Q: How does a binder hold a surface where lysines and arginines crowd around exposed aromatic rings? That is the problem at this site on the regulatory protein RecX from Bacteroidota.

The target is: MKTERAYSIEEAKRKLEGYCAYQDRCHKEVVAKLREMRMIPEAIDQIVVHLIQENFLNEERFAQSFARGKFSIKKWGRNRIVSELKQRNISKYNIATALKEIDPEDYLKTLDALAEKRLAQITERNPQKRKKKLADYLLYRGWESHLVYEKLKELVP

The starting 78-residue minibinder is: DSEIEEILDEAREMLARVKDKDDLVDILLYAIYQMLREGGIYGVSKNEIEDYLESKSIEQLRNHEEVAYRFFDEKRRR

The predicted pose of the binder on its target:
């Protein structure tokens, strides 16, 4: 047993079916996994077509799951979600659909909770410096400028 | 390097006010992100930093300067 055997196309299909069934995947992730398995480009193309045809791979479904999960679990703002989906080569149309998964009321409530929690963590005493530190943090998390600065007026007079 | 030390000093103070791993990771993720930008290192994703921090125990994350500098120094050497 001198070298590991390469995966056959059928073996790779079964493995990627499981990979996609465990969690929704995007094209980029599937291709990266197949390259890690040392599949040649022609085989990768065949397997990707199979996964799409059998509905294991669906970029709209991936984008929706991504937006829901990153917002609900990680409390990311929409700007960060959009940036991350763009890096994964998700179309602008699938990104727009994915953002509809985020309830507008929940979005604002989450910003309120994050801002209050972070403000309590900030040790800076100068009011203007506290305001800047809070703003920079909320923008870093991906919240829109107009929402961030409206929140600052409420919390750091 | 005084700006980087200020980032880590502020992180130390904030870390002292939190107990759970999610808060430790959140504070350190932002601190490392700030260190990278201060050091002129771009192209490191927030997810990469997060995955690194999630792999650490709470005890390791409390040793925040070592954790932060190990990641920062690794990315700087490229």
């Amino acid at each position: 047993m001198k070298t590991e055997r390469a995966y056959s196309i059928e073996e790779a299909k079964r493995k990627l079916e499981g990979y996609c069934a465990y969690q929704d995947r995007c094209h980029k992730e599937v291709v990266a996994k197949l390259r890690e398995m040392r599949m040649i480009p022609e085989a990768i193309d065949q397997i990707v077509v199979h996964l799409i045809q059998e509905n294991f791979l669906n970029e709209e479904r991936f984008a929706q799951s991504f937006a829901r999960g990153k917002f609900s679990i990680k409390k990311w703002g929409r700007n960060r979600i959009v940036s991350e989906l763009k890096q994964r080569n998700i179309s602008k149309y699938n990104i727009a659909t994915a953002l509809k998964e985020i309830d507008p009321e929940d979005y604002l409530k989450t910003l309120d909770a994050l801002a209050e929690k972070r403000l309590a963590q900030i040790t800076e005493r100068n009011p203007q410096k506290r305001k800047k530190k809070l703003a920079d943090y909320l923008l870093y998390r991906g919240w829109e400028s107009h929402l961030v600065y409206e929140k600052l007026k409420e919390l750091v007079p | 390097d005084s700006e980087i030390e200020e980032i880590l000093d502020e992180a130390r103070e904030m870390l002292a006010r939190v107990k759970d791993k999610d808060d430790l990771v959140d504070i350190l993720l932002y601190a490392i992100y700030q260190m990278l930008r201060e050091g002129g290192i771009y192209g490191v994703s927030k997810n990469e930093i997060e995955d690194y921090l999630e792999s650490k125990s709470i005890e390791q994350l409390r040793n925040h300067e070592e954790v932060a500098y190990r990641f920062f120094d690794e990315k700087r050497r490229r």

A: Both charge and shape have to fit. Every structure here, like every gain, loss or tie, is a computational estimate rather than a measurement. Each step changes the template, meaning the best binder so far.

Q: The first step changes Ile27 to Leu in helix 2, where isoleucine grazes target Arg118 and Gln121. Is that a gain, a loss or neutral for binding?

A: A large predicted loss. Leucine grazes only Arg118, and binder Asp26 loses its salt bridge to that arginine and its packing on target Tyr137. The different branching may unsettle this neighbour.

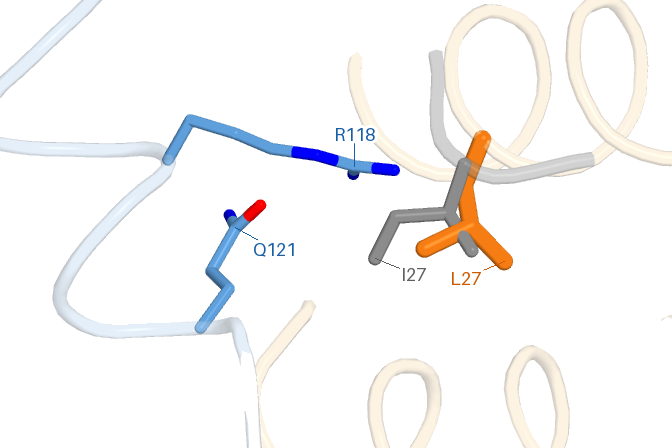
Ile27 to Leu beside target Arg118 and Gln121, with old side chains gray, new ones orange and target residues blue. In every panel, a dashed line is a polar contact in that particular model; the description keeps to bonds found in a majority of the models.

Q: Tyr30, in helix 2, rests against target Tyr137 and Tyr140. Would Tyr30 to Met destabilise the complex?

A: Yes, severely, by prediction. No reliable bound arrangement emerges, suggesting that a flexible chain cannot replace a flat ring against those tyrosines.

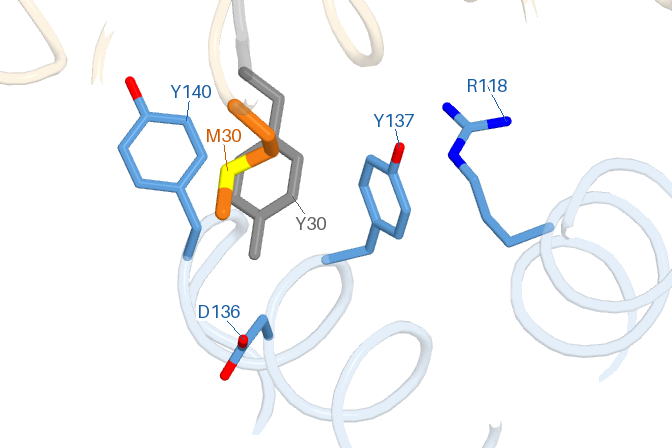
Tyr30 to Met, with target Tyr137 and Tyr140.

Q: One turn along, binder Tyr33 also lies against target Tyr140. Does Tyr33 to Met outperform the template?

A: No, it is predicted to bind far worse. Its placement is uncertain, but this ring probably matters for packing too.

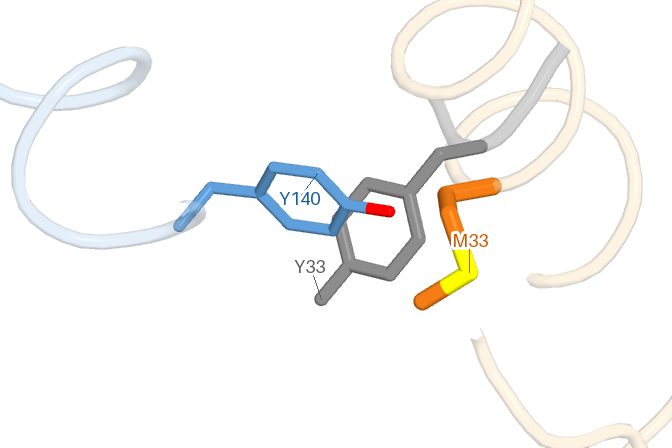
Tyr33 to Met, with target Tyr140.

Q: Lys46, in helix 3, touches target Arg80 and Tyr140 and hydrogen-bonds to the latter's backbone. Does Lys46 to Tyr lose or gain affinity?

A: It gains predicted affinity and becomes the template. Tyrosine still meets both residues, and binder Asn47 switches its hydrogen bond from target Glu84 to Lys70. Removing a positive charge beside Arg80 likely outweighs the lost backbone bond.

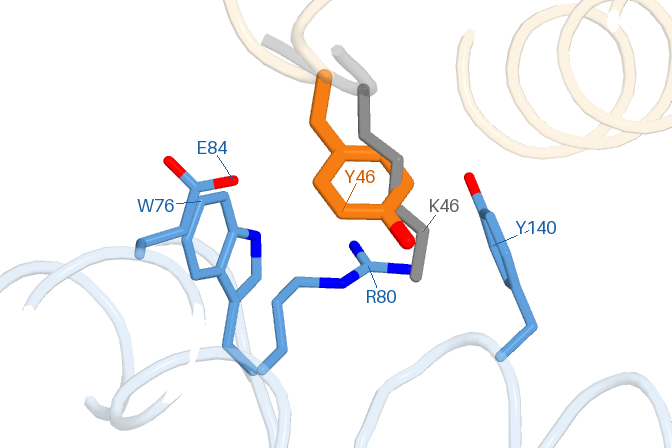
Lys46 to Tyr, with target Arg80, Glu84 and Tyr140.

Q: Glu50, in helix 3, leans on target Lys74 and forms a salt bridge with it. How would you label Glu50 to Tyr?

A: A large computed loss. The ring touches Lys74 but cannot pair with its charge, which may explain the drop. Binder Tyr46 also leaves target Tyr140, and Asn47 loses its bond to target Lys70.

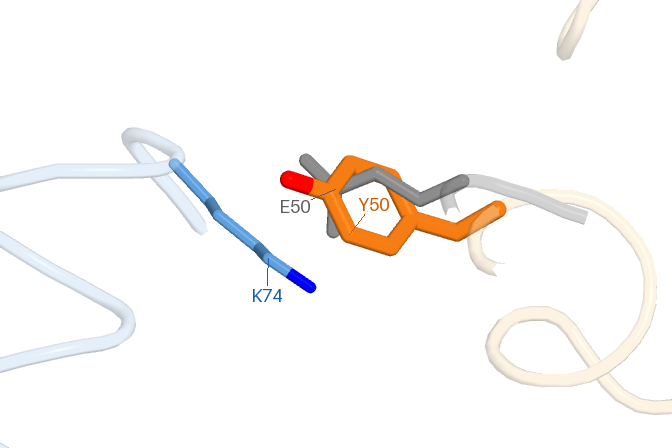
Glu50 to Tyr, with target Lys74.

Q: Arg17, in helix 1, bonds to the target backbone at Ala120 and Ile122 and touches Thr123. Would Arg17 to Asn, with Tyr33 to Met over target Tyr140, destabilise the complex?

A: Yes, it is likely much less stable, with no dependable pose. Met33 already fares badly alone, so the effect of Asn17 is unknown.

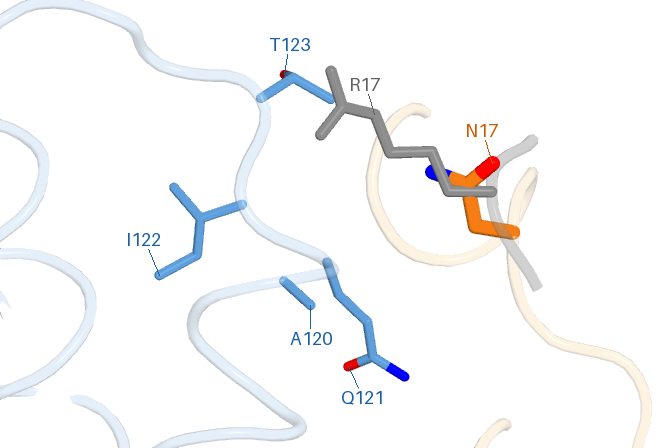
Arg17 to Asn, with target Ala120, Ile122 and Thr123.

Q: Leu29, in helix 2, only brushes target Tyr140. Does Leu29 to Tyr bind better than the template?

A: No, far worse in the prediction. Yet tyrosine packs against target Arg80 and Tyr140 and hydrogen-bonds to Arg80, while binder Glu50 gains a bridge to target Lys70. These contacts do not explain the loss.

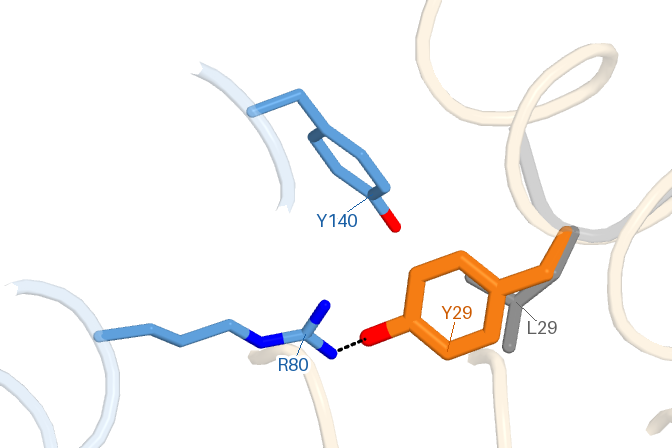
Leu29 to Tyr, with target Arg80 and Tyr140.

Q: Take Tyr30 to Gln, at the target's tyrosine pair, with Glu54 to Ser, where helix 3 bridges to target Lys74. Does affinity rise or fall?

A: Predicted affinity falls steeply, and the binder cannot be placed reliably. Losing the ring, the charge pair or both could be responsible.

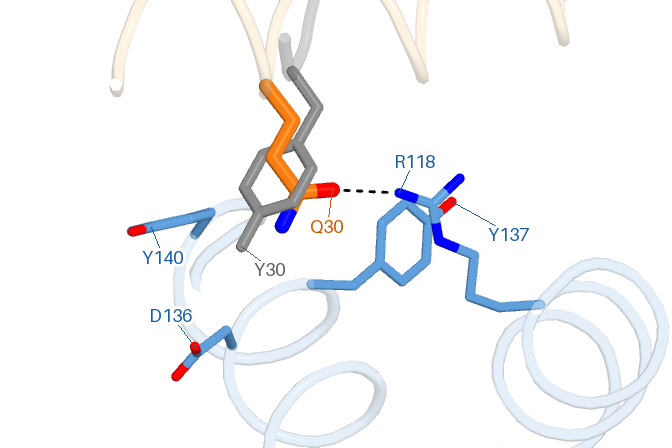
Tyr30 to Gln, with target Tyr137 and Tyr140.

Q: Asp23, in helix 2, forms a salt bridge with target Lys117. Is Asp23 to Tyr a gain, a loss or neutral?

A: A large predicted loss, with no trustworthy pose. A small acid probably suits that lysine better than a bulky neutral ring.

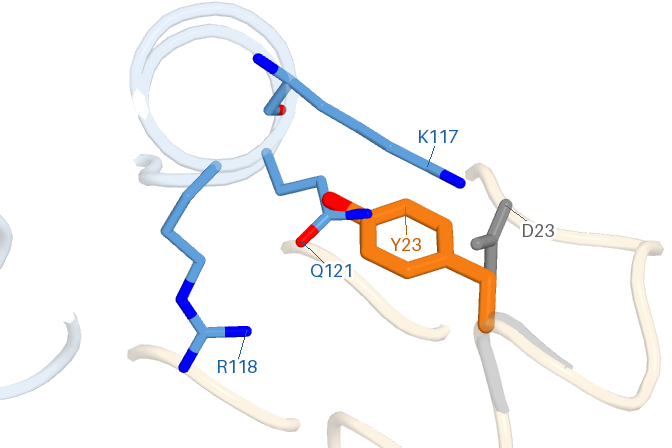
Asp23 to Tyr, overlaid on the template's pose, with target Lys117, Arg118 and Gln121.

Q: Binder Leu29 skims target Tyr140, while Tyr46 lies against target Arg80 and Tyr140. Would Leu29 to Ala with Tyr46 to Pro destabilise the complex?

A: No, it is predicted to be stabilised, and both changes enter the template. The smaller residues keep those contacts. Binder Glu50 moves its bridge from target Lys74 to Arg80, and Asp26 loses its bridge to target Arg118. Proline may steady the start of helix 3, but neither change is tested alone.

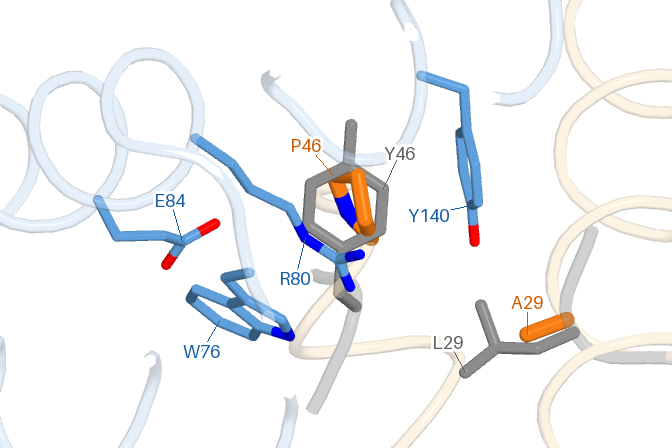
Tyr46 to Pro and Leu29 to Ala, with target Arg80 and Tyr140.

Q: That proline and Glu50 now both contact target Arg80. Does Pro46 to Thr with Glu50 to Trp outperform the template?

A: No, its computed binding is far poorer and its pose unresolved. An aromatic again replaces the acid at 50, a plausible cause, though losing proline may contribute.

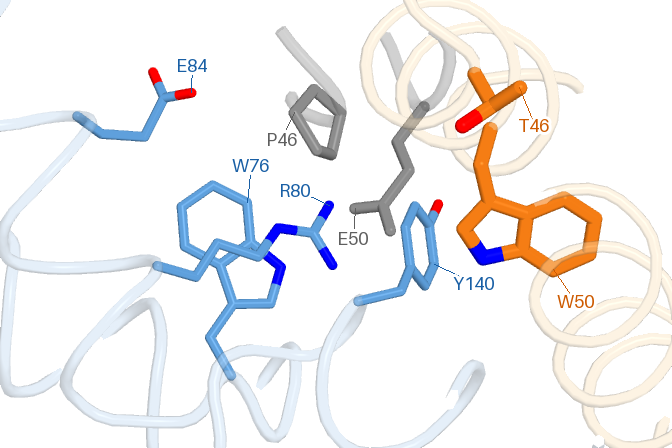
Glu50 to Trp and Pro46 to Thr, overlaid on the template's pose, with target Trp76, Arg80 and Tyr140.

Q: Asn47, in helix 3, bonds to target Lys70 and touches Trp76. What happens to affinity with Asn47 to Trp, plus Tyr30 to Asn and Tyr33 to Met at the target's tyrosines?

A: It is predicted to drop sharply, leaving no credible pose. Removing both rings could suffice, so Trp47 cannot be judged separately.

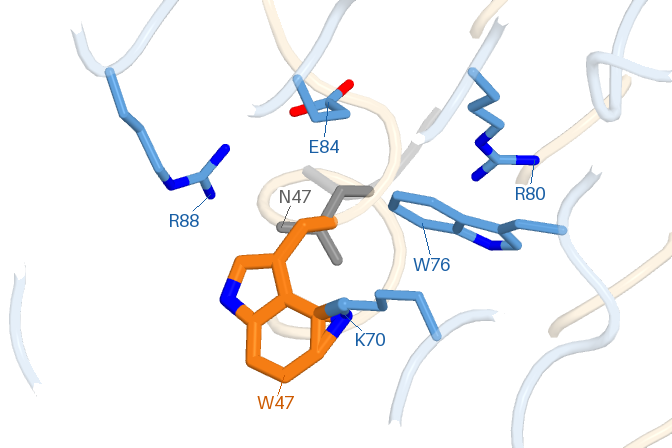
Asn47 to Trp, with target Lys70, Trp76 and Arg88.

Q: In helix 1, Met14 rests on target Arg118 and Gln121, and Arg17 now only skims target Ala120, Gln121 and Thr123. How would you label Met14 to Glu with Arg17 to Lys?

A: Neutral by prediction, so the template stays. Glu14 bridges to Arg118 and Lys17 bonds to Ala120's backbone, but binder Asp26 loses contact with target Tyr137. These effects may cancel.

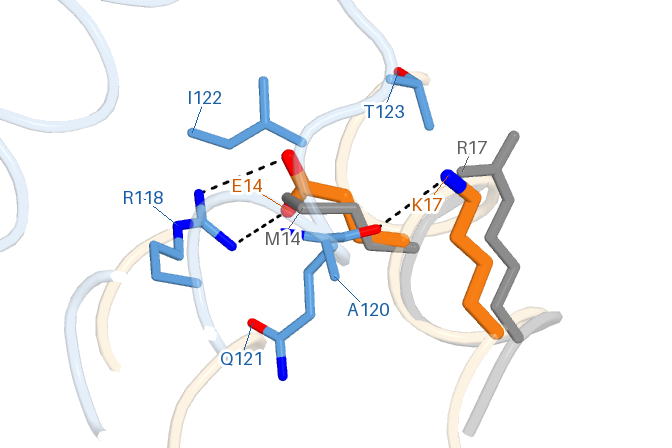
Arg17 to Lys and Met14 to Glu, with target Arg118, Ala120 and Gln121.

Q: Consider Asp1 to Ser, Met14 to Glu and Asn47 to Asp. Asp1 has no steady partner, Met14 meets target Arg118 and Gln121, and Asn47 meets target Lys70 and Trp76. Would these destabilise the complex?

A: No, modelled stability improves, and all three join the template. Asp47 bridges to target Lys70, Lys74 and Arg88 while still touching Trp76. Glu14 bridges to Arg118, and Ser1 stays free. Placing an acid in that basic cluster is a plausible reason, although no variant isolates it.

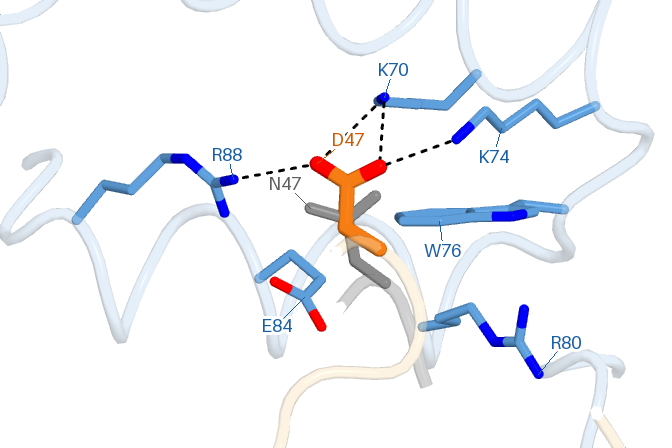
Asn47 to Asp, with target Lys70, Lys74, Trp76 and Arg88.

Q: Glu13, in helix 1, hydrogen-bonds to target Thr123. Does Glu13 to Arg outperform the template?

A: No, they are predicted to perform alike, and Glu13 stays. Arginine hardly reaches Thr123, suggesting that the hydrogen bond contributes little.

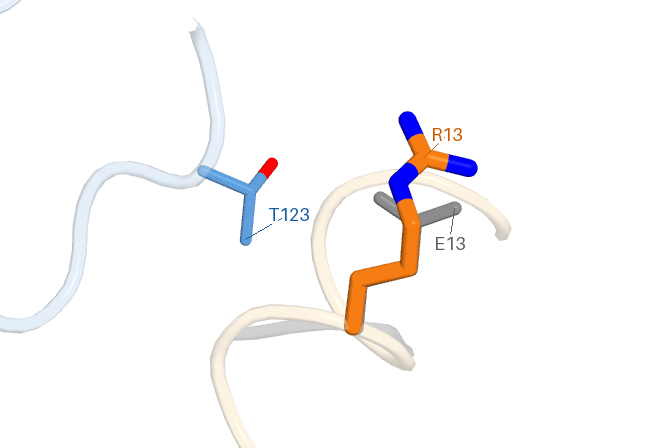
Glu13 to Arg, with target Thr123.

Q: Binder Glu14 pairs with target Arg118, loop residue Val18 touches target Gln121, and Tyr33 meets target Tyr140. Do Glu14 to Asp, Val18 to Thr and Tyr33 to Gln together lose or gain affinity?

A: They lose a great deal of predicted affinity. Asp14 bridges to target Arg118 and Lys133, and Gln33 still touches Tyr140, but binder Glu10 loses its bridge to Lys133. Thr18, Arg17 and Ile27 all loosen from target Gln121. That looser packing or the missing ring may be the cost.

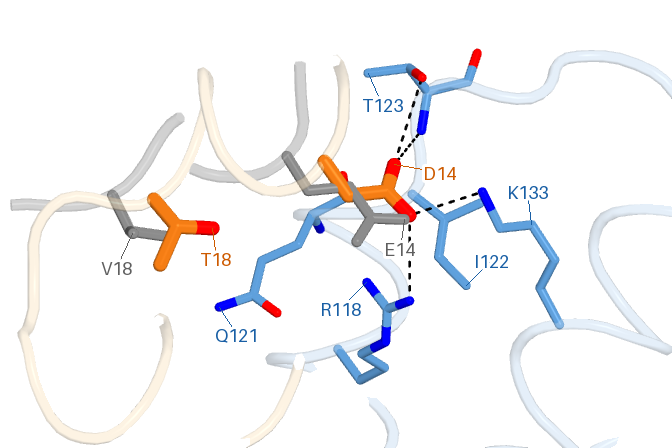
Glu14 to Asp and Val18 to Thr, with target Arg118, Gln121 and Lys133.

Q: In this template, Arg17 bonds to the target backbone at Ala120 and Ile122, and Glu54 pairs with target Lys74. Is Arg17 to Gln with Glu54 to Phe a gain, a loss or neutral?

A: A predicted loss. Gln17 merely brushes target Thr123, and Phe54 scarcely meets Lys74. The missing backbone bonds and salt bridge could each matter.

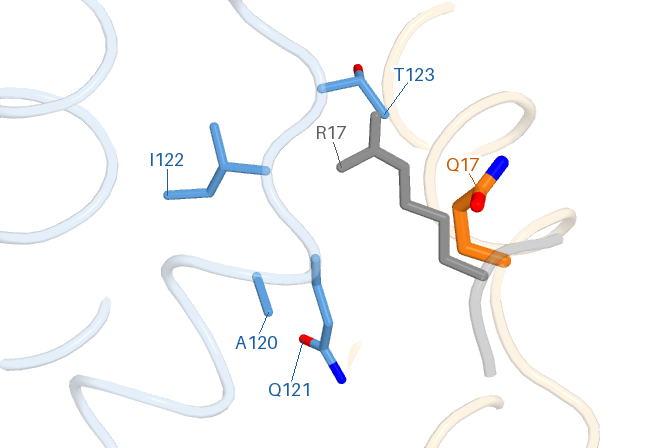
Arg17 to Gln, with target Ala120, Ile122 and Thr123.

Q: Which design is best overall?

A: The one carrying Ser1, Glu14, Ala29, Pro46 and Asp47. It is predicted to bind far better than the start, with a confidently modelled interface.

Its sequence is: SSEIEEILDEAREELARVKDKDDLVDILAYAIYQMLREGGIYGVSPDEIEDYLESKSIEQLRNHEEVAYRFFDEKRRR

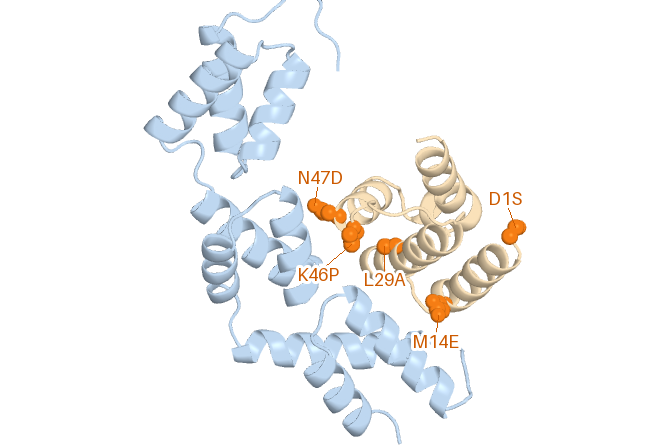
The final complex, with the target pale blue, the binder pale orange and side chains that differ from the start as orange spheres.

Q: What does this target want from a binder?

A: The predictions favor aromatic packing flanked by acids. Binder Tyr30 and Tyr33 supply rings for the target's Tyr137 and Tyr140 patch. On one side, binder Asp47, Glu50, Asp51 and Glu54 face the target cluster of Lys70, Lys74, Arg80 and Arg88. On the other, binder Glu10, Glu14, Asp23 and Asp26 pair with target Lys133, Arg118, Lys117 and Arg141, respectively.

They also favor keeping the binder's branched Ile27, probably Arg17 for its backbone bonds, and compact Ala29 and Pro46 as a pair, while position 13 tolerates a charge reversal. They argue against lysine at 46, tyrosine at 23, 29 or 50, and removing the ring at either 30 or 33.